Engineer: The target is a bacterial response regulator receiver domain-containing protein, or possibly one domain of it: MSLYRTILLVDDDKEDQEIFRDAIEEVDTSVHCLCANNGEEALVLLSNDITAQPDLLFIDLNMPRLNGKQVLQEIKKQPHLDGIPVIMYSTFFGEADIAEITAAGAVHHMIKPTKFADLCESLERILATRW

The starting binder is a nanobody: DVQLVESGGGLVQPGGSLRLSCAYSGSTGRIYFVDWYRQAPGKERELVAGISSFPKFPADSTNYADSVKGRFTISRDSAKNTVYLQMNSLKPEDTAVYYCNAFQYKNGRSYYYWGQGTQVTVSS

Structure prediction before any mutation:
Amino acid sequence: MSLYRTILLVDDDKEDQEIFRDAIEEVDTSVHCLCANNGEEALVLLSNDITAQPDLLFIDLNMPRLNGKQVLQEIKKQPHLDGIPVIMYSTFFGEADIAEITAAGAVHHMIKPTKFADLCESLERILATRW
Amino acid sequence: DVQLVESGGGLVQPGGSLRLSCAYSGSTGRIYFVDWYRQAPGKERELVAGISSFPKFPADSTNYADSVKGRFTISRDSAKNTVYLQMNSLKPEDTAVYYCNAFQYKNGRSYYYWGQGTQVTVSS
């Protein structure tokens, strides 16, 4: 039984989106995985009734124009979105990045695994955690 | 297609004020973000200020570059499809061509539109 029904991944890399979606399906086929291609699109999707409301978010730190920190900050300003756990998901995190995203309200940060099996193992642990 | 027309540029003395307008038309959908950028000669285009509006969010969100914070104010008149940039306490460093940029999301795709720009010159 899954703790989460709908996950939104915000990532501007289509290949990373496909790998992530495949990993979610491998771990738990009952979880619906949505993807947004950039920060602007993510905020549109979260602000409209056109998609099922996600109950867990993964946000790539580095995106053009509206980056992951800005998306996180905007989400946490909204009372109806503030309760959704946000996990930052990037190839790299500096110490300042970690401090900033933690202060902004991210519940977790994880480095993108290079191997599919490692991604599946990480997602299995994350989906079993109440954030 | 969305058309953007900037206006309100001109020549002013240091310490003066200008109000830029970005009128957008031809839209068949919602414009979620409108940003002002500027480009000085020989420099890259840089963000100055942005405003966004979303159906479920209670208020517009604004952001400013550090170099203009406290001097510039971005605002939106949705009835007129226009975004304004009020520029006070202008400095020679603010001299640039100012461009507006709009973001639209429709039919599962993101679209970005640019205006042709309006010149702002701050000189004695």

How does it sit on the target?

Analyst: It has no reliable placement, so none of its residues can be assigned a target partner. Every structure and every change in binding here is a prediction, not a measurement. Numbering runs sequentially along each chain, without an antibody scheme. Each trial mutates the best binder so far, the reference, and only an improvement is carried forward.

Engineer: The first trial is Y105F, in the binder's CDR3. What does removing the hydroxyl do?

Analyst: Predicted affinity is essentially unchanged, and the starting design stays the reference. The placement remains uncertain, so this says little about the hydroxyl's role.

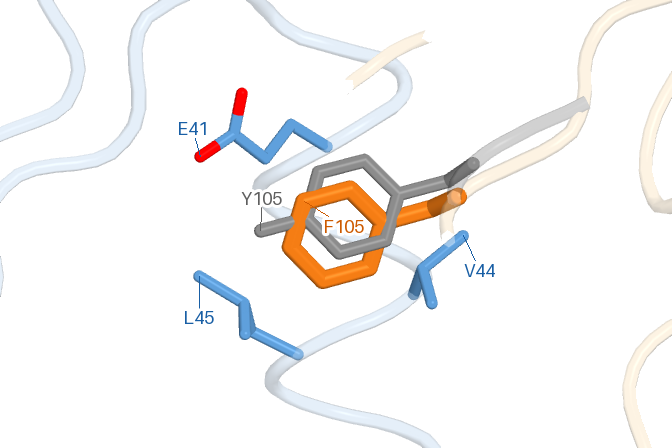
Y105F is shown with target E41, V44 and L45, with the old side chain gray, the new one orange and target residues blue. In every panel, a dashed line is a polar contact in that particular model; the text goes by what most predictions agree on, which may be fewer bonds.

Engineer: What about F103W, which enlarges another CDR3 ring?

Analyst: It is predicted to bind more weakly. Neither version has a dependable pose, so contacts cannot explain why.

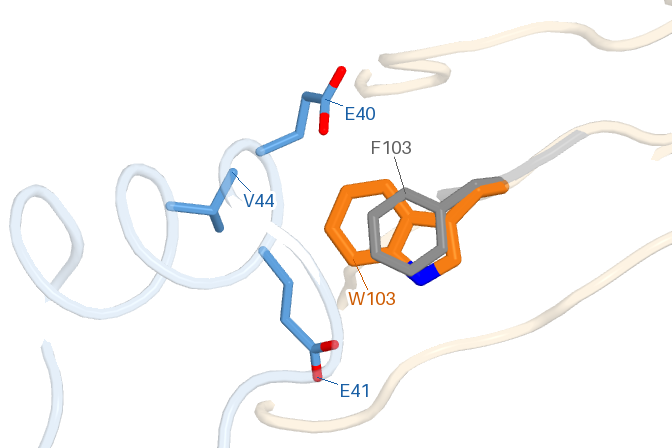
F103W is shown with target E40, E41 and V44.

Engineer: F33I+F103P puts a branched side chain in CDR1 and a proline in CDR3. How does that fare?

Analyst: Predicted affinity falls, and the pose stays unresolved. Losing aromatic surface or restricting the CDR3 backbone might be responsible, but the mutations cannot be judged separately.

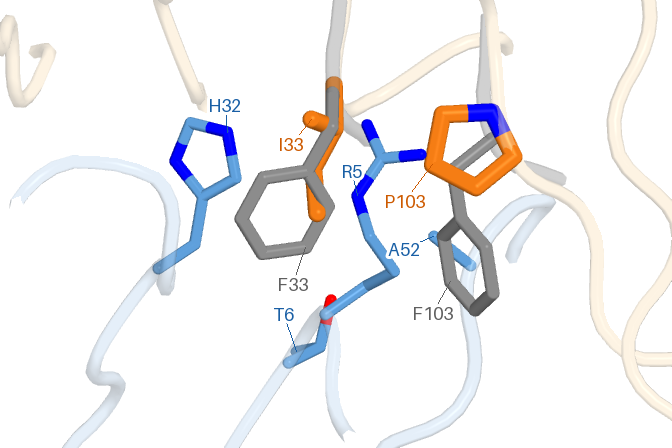
F33I+F103P is shown with target R5, T6, H32 and A52.

Engineer: And F33Y+F57L, adding a hydroxyl in CDR1 and replacing a CDR2 ring with leucine?

Analyst: That is a poorer predicted binder. With no trustworthy interface to inspect, the cost could lie with either mutation or both.

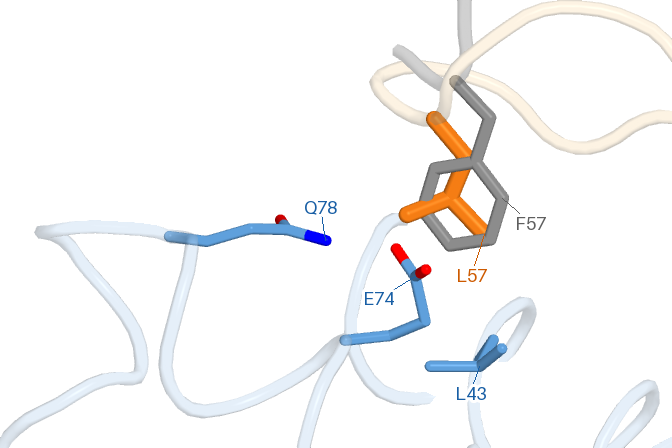
F57L is shown with target L43, E74 and Q78.

Engineer: Y105P exchanges the CDR3 tyrosine for proline. What follows?

Analyst: Predicted affinity falls, again without a clear placement. Since phenylalanine is tolerated here, the ring may matter, although proline could also distort the loop.

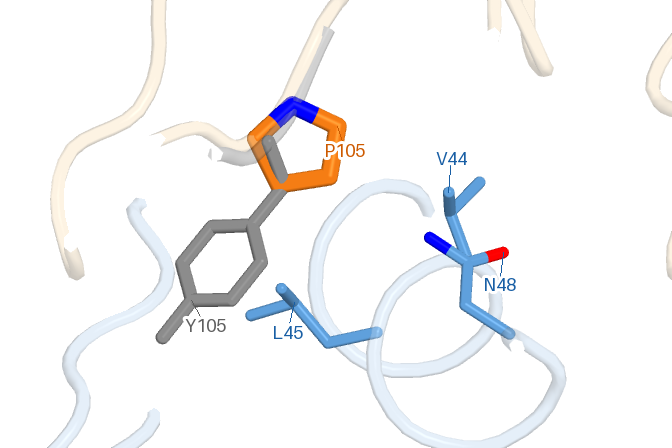
Y105P is shown with target V44, L45 and N48.

Engineer: How about F57I+S110D, which removes a CDR2 ring and adds a negative charge to CDR3?

Analyst: The pair is predicted to bind more weakly, with no reliable contacts to explain it. Both aliphatic replacements of binder F57 accompany a loss, but neither comes alone.

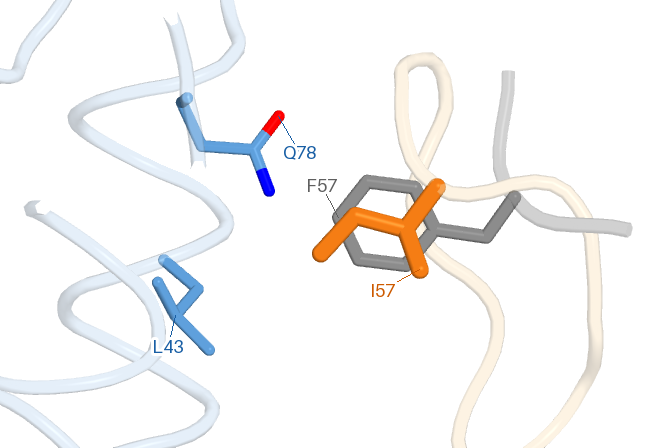
F57I is shown with target L43 and Q78.

Engineer: Y32W+F103W places tryptophans in CDR1 and CDR3. What do the larger rings do?

Analyst: They make a poorer predicted binder, still without a settled pose. F103W is unfavorable by itself, so the effect of Y32W remains open.

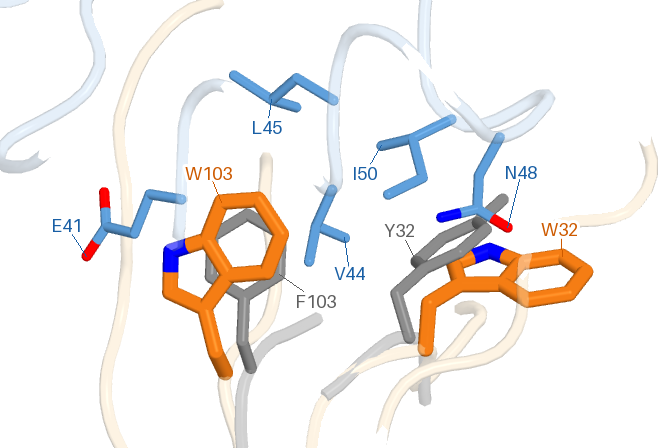
Y32W+F103W is shown with target E41, V44, L45, N48 and I50.

Engineer: What about F103K, trading the ring for a flexible, positively charged side chain?

Analyst: Predicted affinity falls. The placement is too uncertain to supply a reason, but phenylalanine fares better here than either lysine or tryptophan.

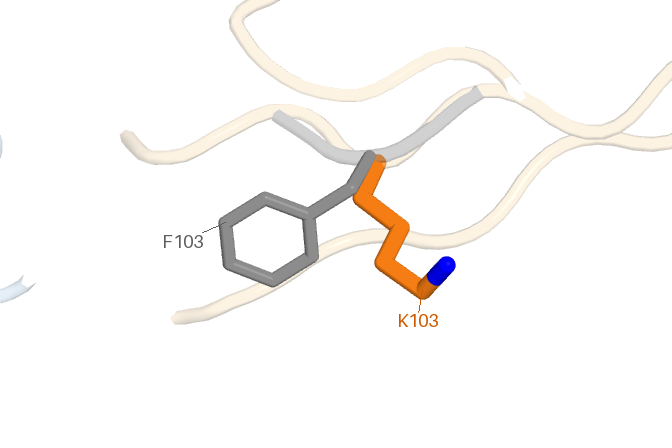
F103K is shown with no target residue close enough to be drawn.

Engineer: F57Y+Y105N makes both CDR2 and CDR3 more polar. How does it compare?

Analyst: It is predicted to bind more weakly than the reference, and its pose is undetermined. Losing the ring at binder position 105 is a plausible cause, though the hydroxyl at 57 could contribute.

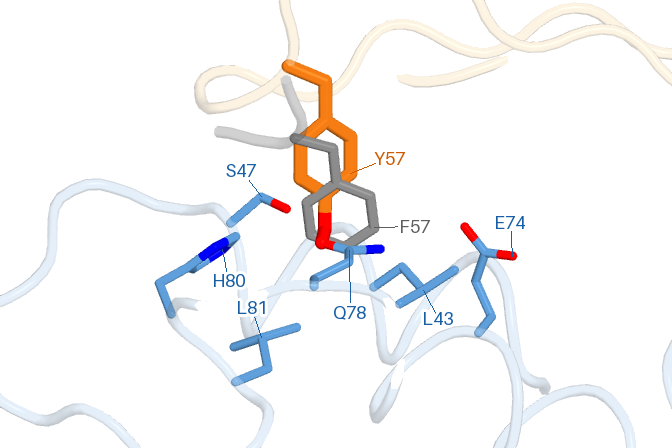
F57Y is shown with target L43, S47, E74, Q78, H80 and L81.

Engineer: F54L+K56N shrinks two CDR2 side chains and removes a positive charge. Neither old residue has an assignable partner. What happens?

Analyst: Predicted affinity rises, and this becomes the reference. The nanobody now has a well-defined pose, with its L54 against target E40 and its N56 hydrogen bonding to target Q78. Leucine may fit where a rigid ring is awkward, while asparagine offers a short, neutral group for hydrogen bonding. The gain belongs to the pair, since neither mutation is isolated.

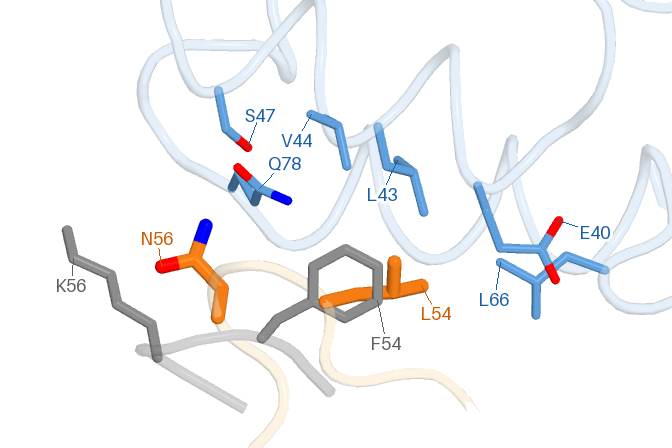
F54L+K56N is shown with target E40, L43, V44, S47, L66 and Q78.

Engineer: With those two carried forward, what does binder Y105 touch, and what does Y105N do?

Analyst: The tyrosine lies against target V44, L45, N48 and I50, a mostly hydrophobic patch. With asparagine, predicted affinity falls sharply, and the pose is no longer reliable. A small polar amide probably cannot cover that surface as a ring does. This fits the earlier tolerance of phenylalanine and the loss with proline.

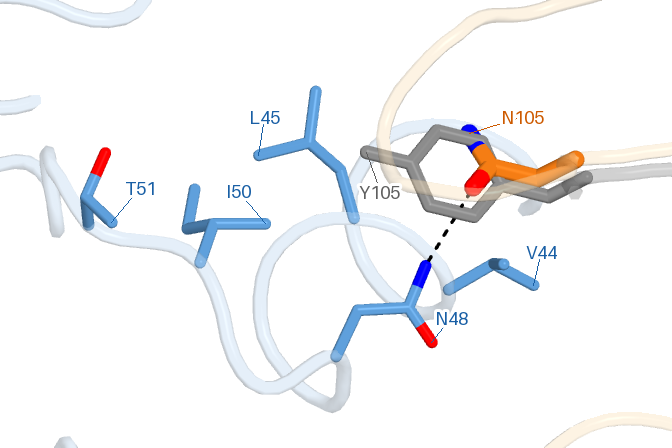
Y105N is shown with target V44, L45, N48, I50 and T51.

Engineer: Next is F33H+P55L. Where do those binder residues sit?

Analyst: F33, in CDR1, rests against target E40 and R65, while P55, in CDR2, meets target V44 and S47. The variant is a far poorer predicted binder and loses its clear placement. Histidine makes the ring smaller and more polar, and leucine releases proline's hold on the backbone. Either change could undermine the fit.

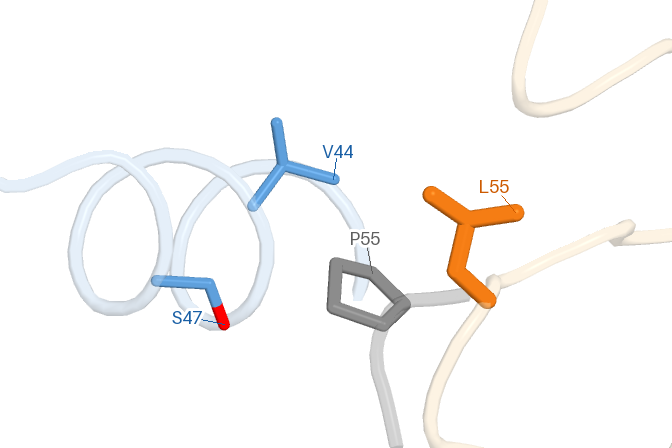
P55L is shown with target V44 and S47.

Engineer: L54Y puts an aromatic ring where the binder's leucine touches target E40. What is the result?

Analyst: It is predicted to bind much more weakly, and no dependable pose remains. This single mutation shows that position 54 matters in its own right. Since the starting phenylalanine also goes with an uncertain pose, the site probably suits a compact aliphatic side chain better than a ring.

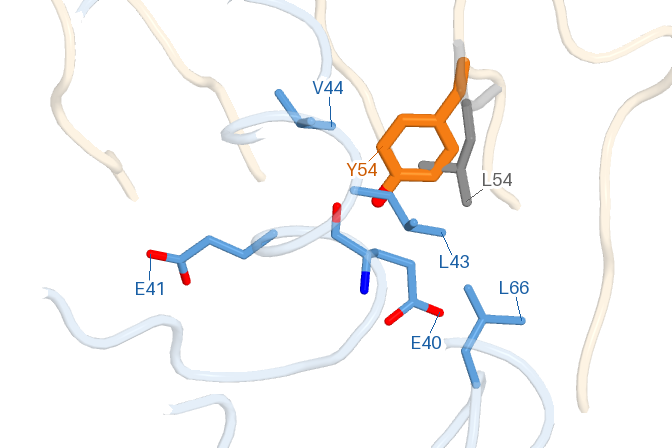
L54Y is shown with target E40, E41, L43, V44 and L66.

Engineer: What do the old residues contribute in the case of D35E+F103T?

Analyst: Binder D35, in CDR1, lies against target R65 and forms a salt bridge with it. Binder F103 contacts target E41 and V44. With both mutated, predicted affinity falls steeply and the placement becomes uncertain. Glutamate keeps the charge but extends its reach, while threonine gives up much of the ring's surface. The latter would fit the other losses at 103, but this trial cannot divide the blame.

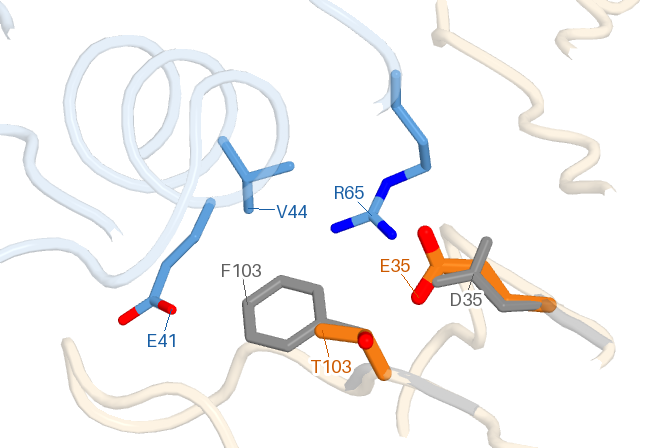
D35E+F103T is shown with target E41, V44 and R65.

Engineer: D35F replaces that same aspartate, the salt-bridge partner of target R65, with an uncharged ring. How does it fare?

Analyst: It is predicted to bind far more tightly and becomes the reference. Binder F35 packs against target E40 and R65, and the pose shifts. Binder F33 gains target L43 and L66, while binder L54 gains L43 and leaves E40. Binder P55 loses its contact with target V44, and binder N56 loses its hydrogen bond to target Q78.

Glutamate and arginine have hydrocarbon stretches that a ring can lie on, and arginine's charged group can also interact favorably with an aromatic face. That packing, together with the new hydrophobic contacts nearby, probably outweighs the salt bridge. Removing an acid near target E40 may help too, a benefit that D35E would not offer.

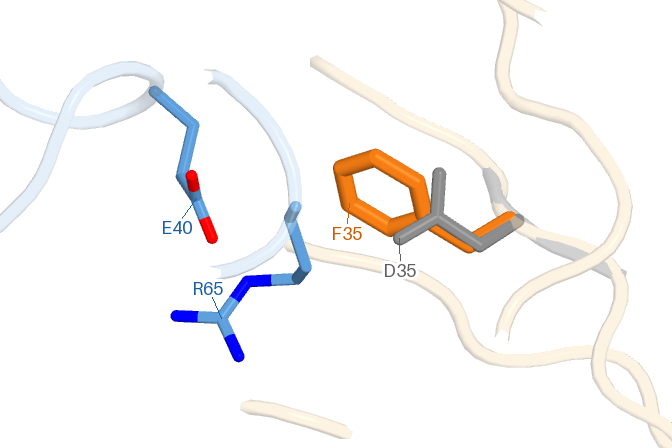
D35F is shown with target E40 and R65.

Engineer: On that reference, L54F+F103Y restores the original CDR2 ring and adds a hydroxyl in CDR3. What changes?

Analyst: Beforehand, binder L54 touches target L43, V44 and S47, and binder F103 touches target E40 and E41. Predicted affinity falls with the pair, so the reference stands. F54 keeps the leucine's partners, but Y103 retains only E40. Elsewhere, binder N56 gains packing against target S47 and binder Y112 against target E40, while binder S61 no longer packs against target E74. These mixed changes do not clearly explain the loss, though it agrees with the earlier preferences for L54 and F103.

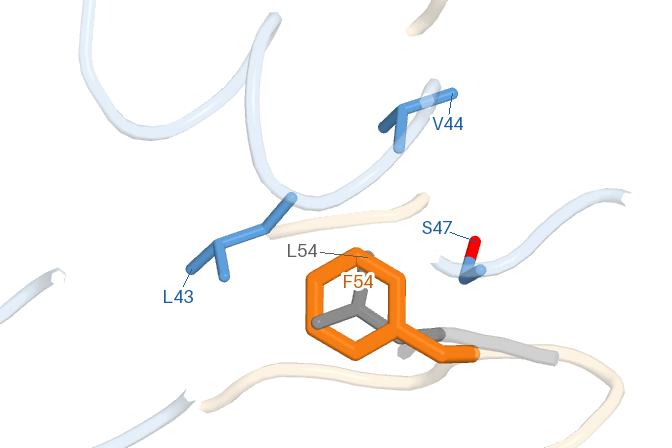
L54F is shown with target L43, V44 and S47.

Engineer: Which design is best overall?

Analyst: The one carrying D35F+F54L+K56N, a far better predicted binder than the start, with a confidently modelled interface: DVQLVESGGGLVQPGGSLRLSCAYSGSTGRIYFVFWYRQAPGKERELVAGISSLPNFPADSTNYADSVKGRFTISRDSAKNTVYLQMNSLKPEDTAVYYCNAFQYKNGRSYYYWGQGTQVTVSS

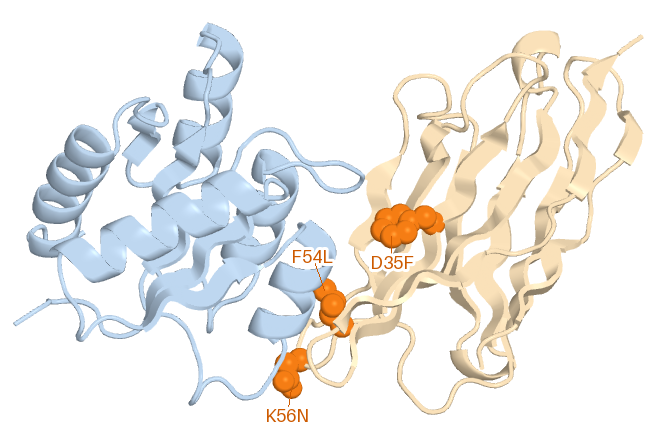
The whole final complex is shown with the target pale blue, the binder pale orange and the side chains changed by D35F+F54L+K56N as orange spheres.

Engineer: What does this target want from a binder?

Analyst: The predictions favor hydrophobic coverage of the target helix from E40 to S47 and the neighboring loop at R65 and L66. In the binder's CDR1, that means aromatic rings: Y32 on V44, F33 on E40, L43 and L66, and F35 on E40 and R65. In CDR2, it means a compact leucine at 54 against L43, V44 and S47, with F57 reaching target S47, Q78, H80 and L81. In CDR3, it means phenylalanine at 103 against E40 and E41, and a ring at 105 over E41, V44 and L45.

Polar binder groups add hydrogen bonds: N56 to the backbone of target S47, S61 to E74, S110 to E41, and Y112 to N38, E40 and R65. The binder's framework also rests L47 on target R65 and N63 on target L66. No trial isolates these supporting contacts.

The predictions argue against an aromatic ring at binder position 54, asparagine or proline at 105, and tryptophan or lysine at 103. Keeping F33, P55 and F57 looks prudent, though that evidence comes only from paired mutations. Nor do they favor automatically matching charge with charge: beside target R65, phenylalanine makes a much better predicted binder than the aspartate that forms a salt bridge.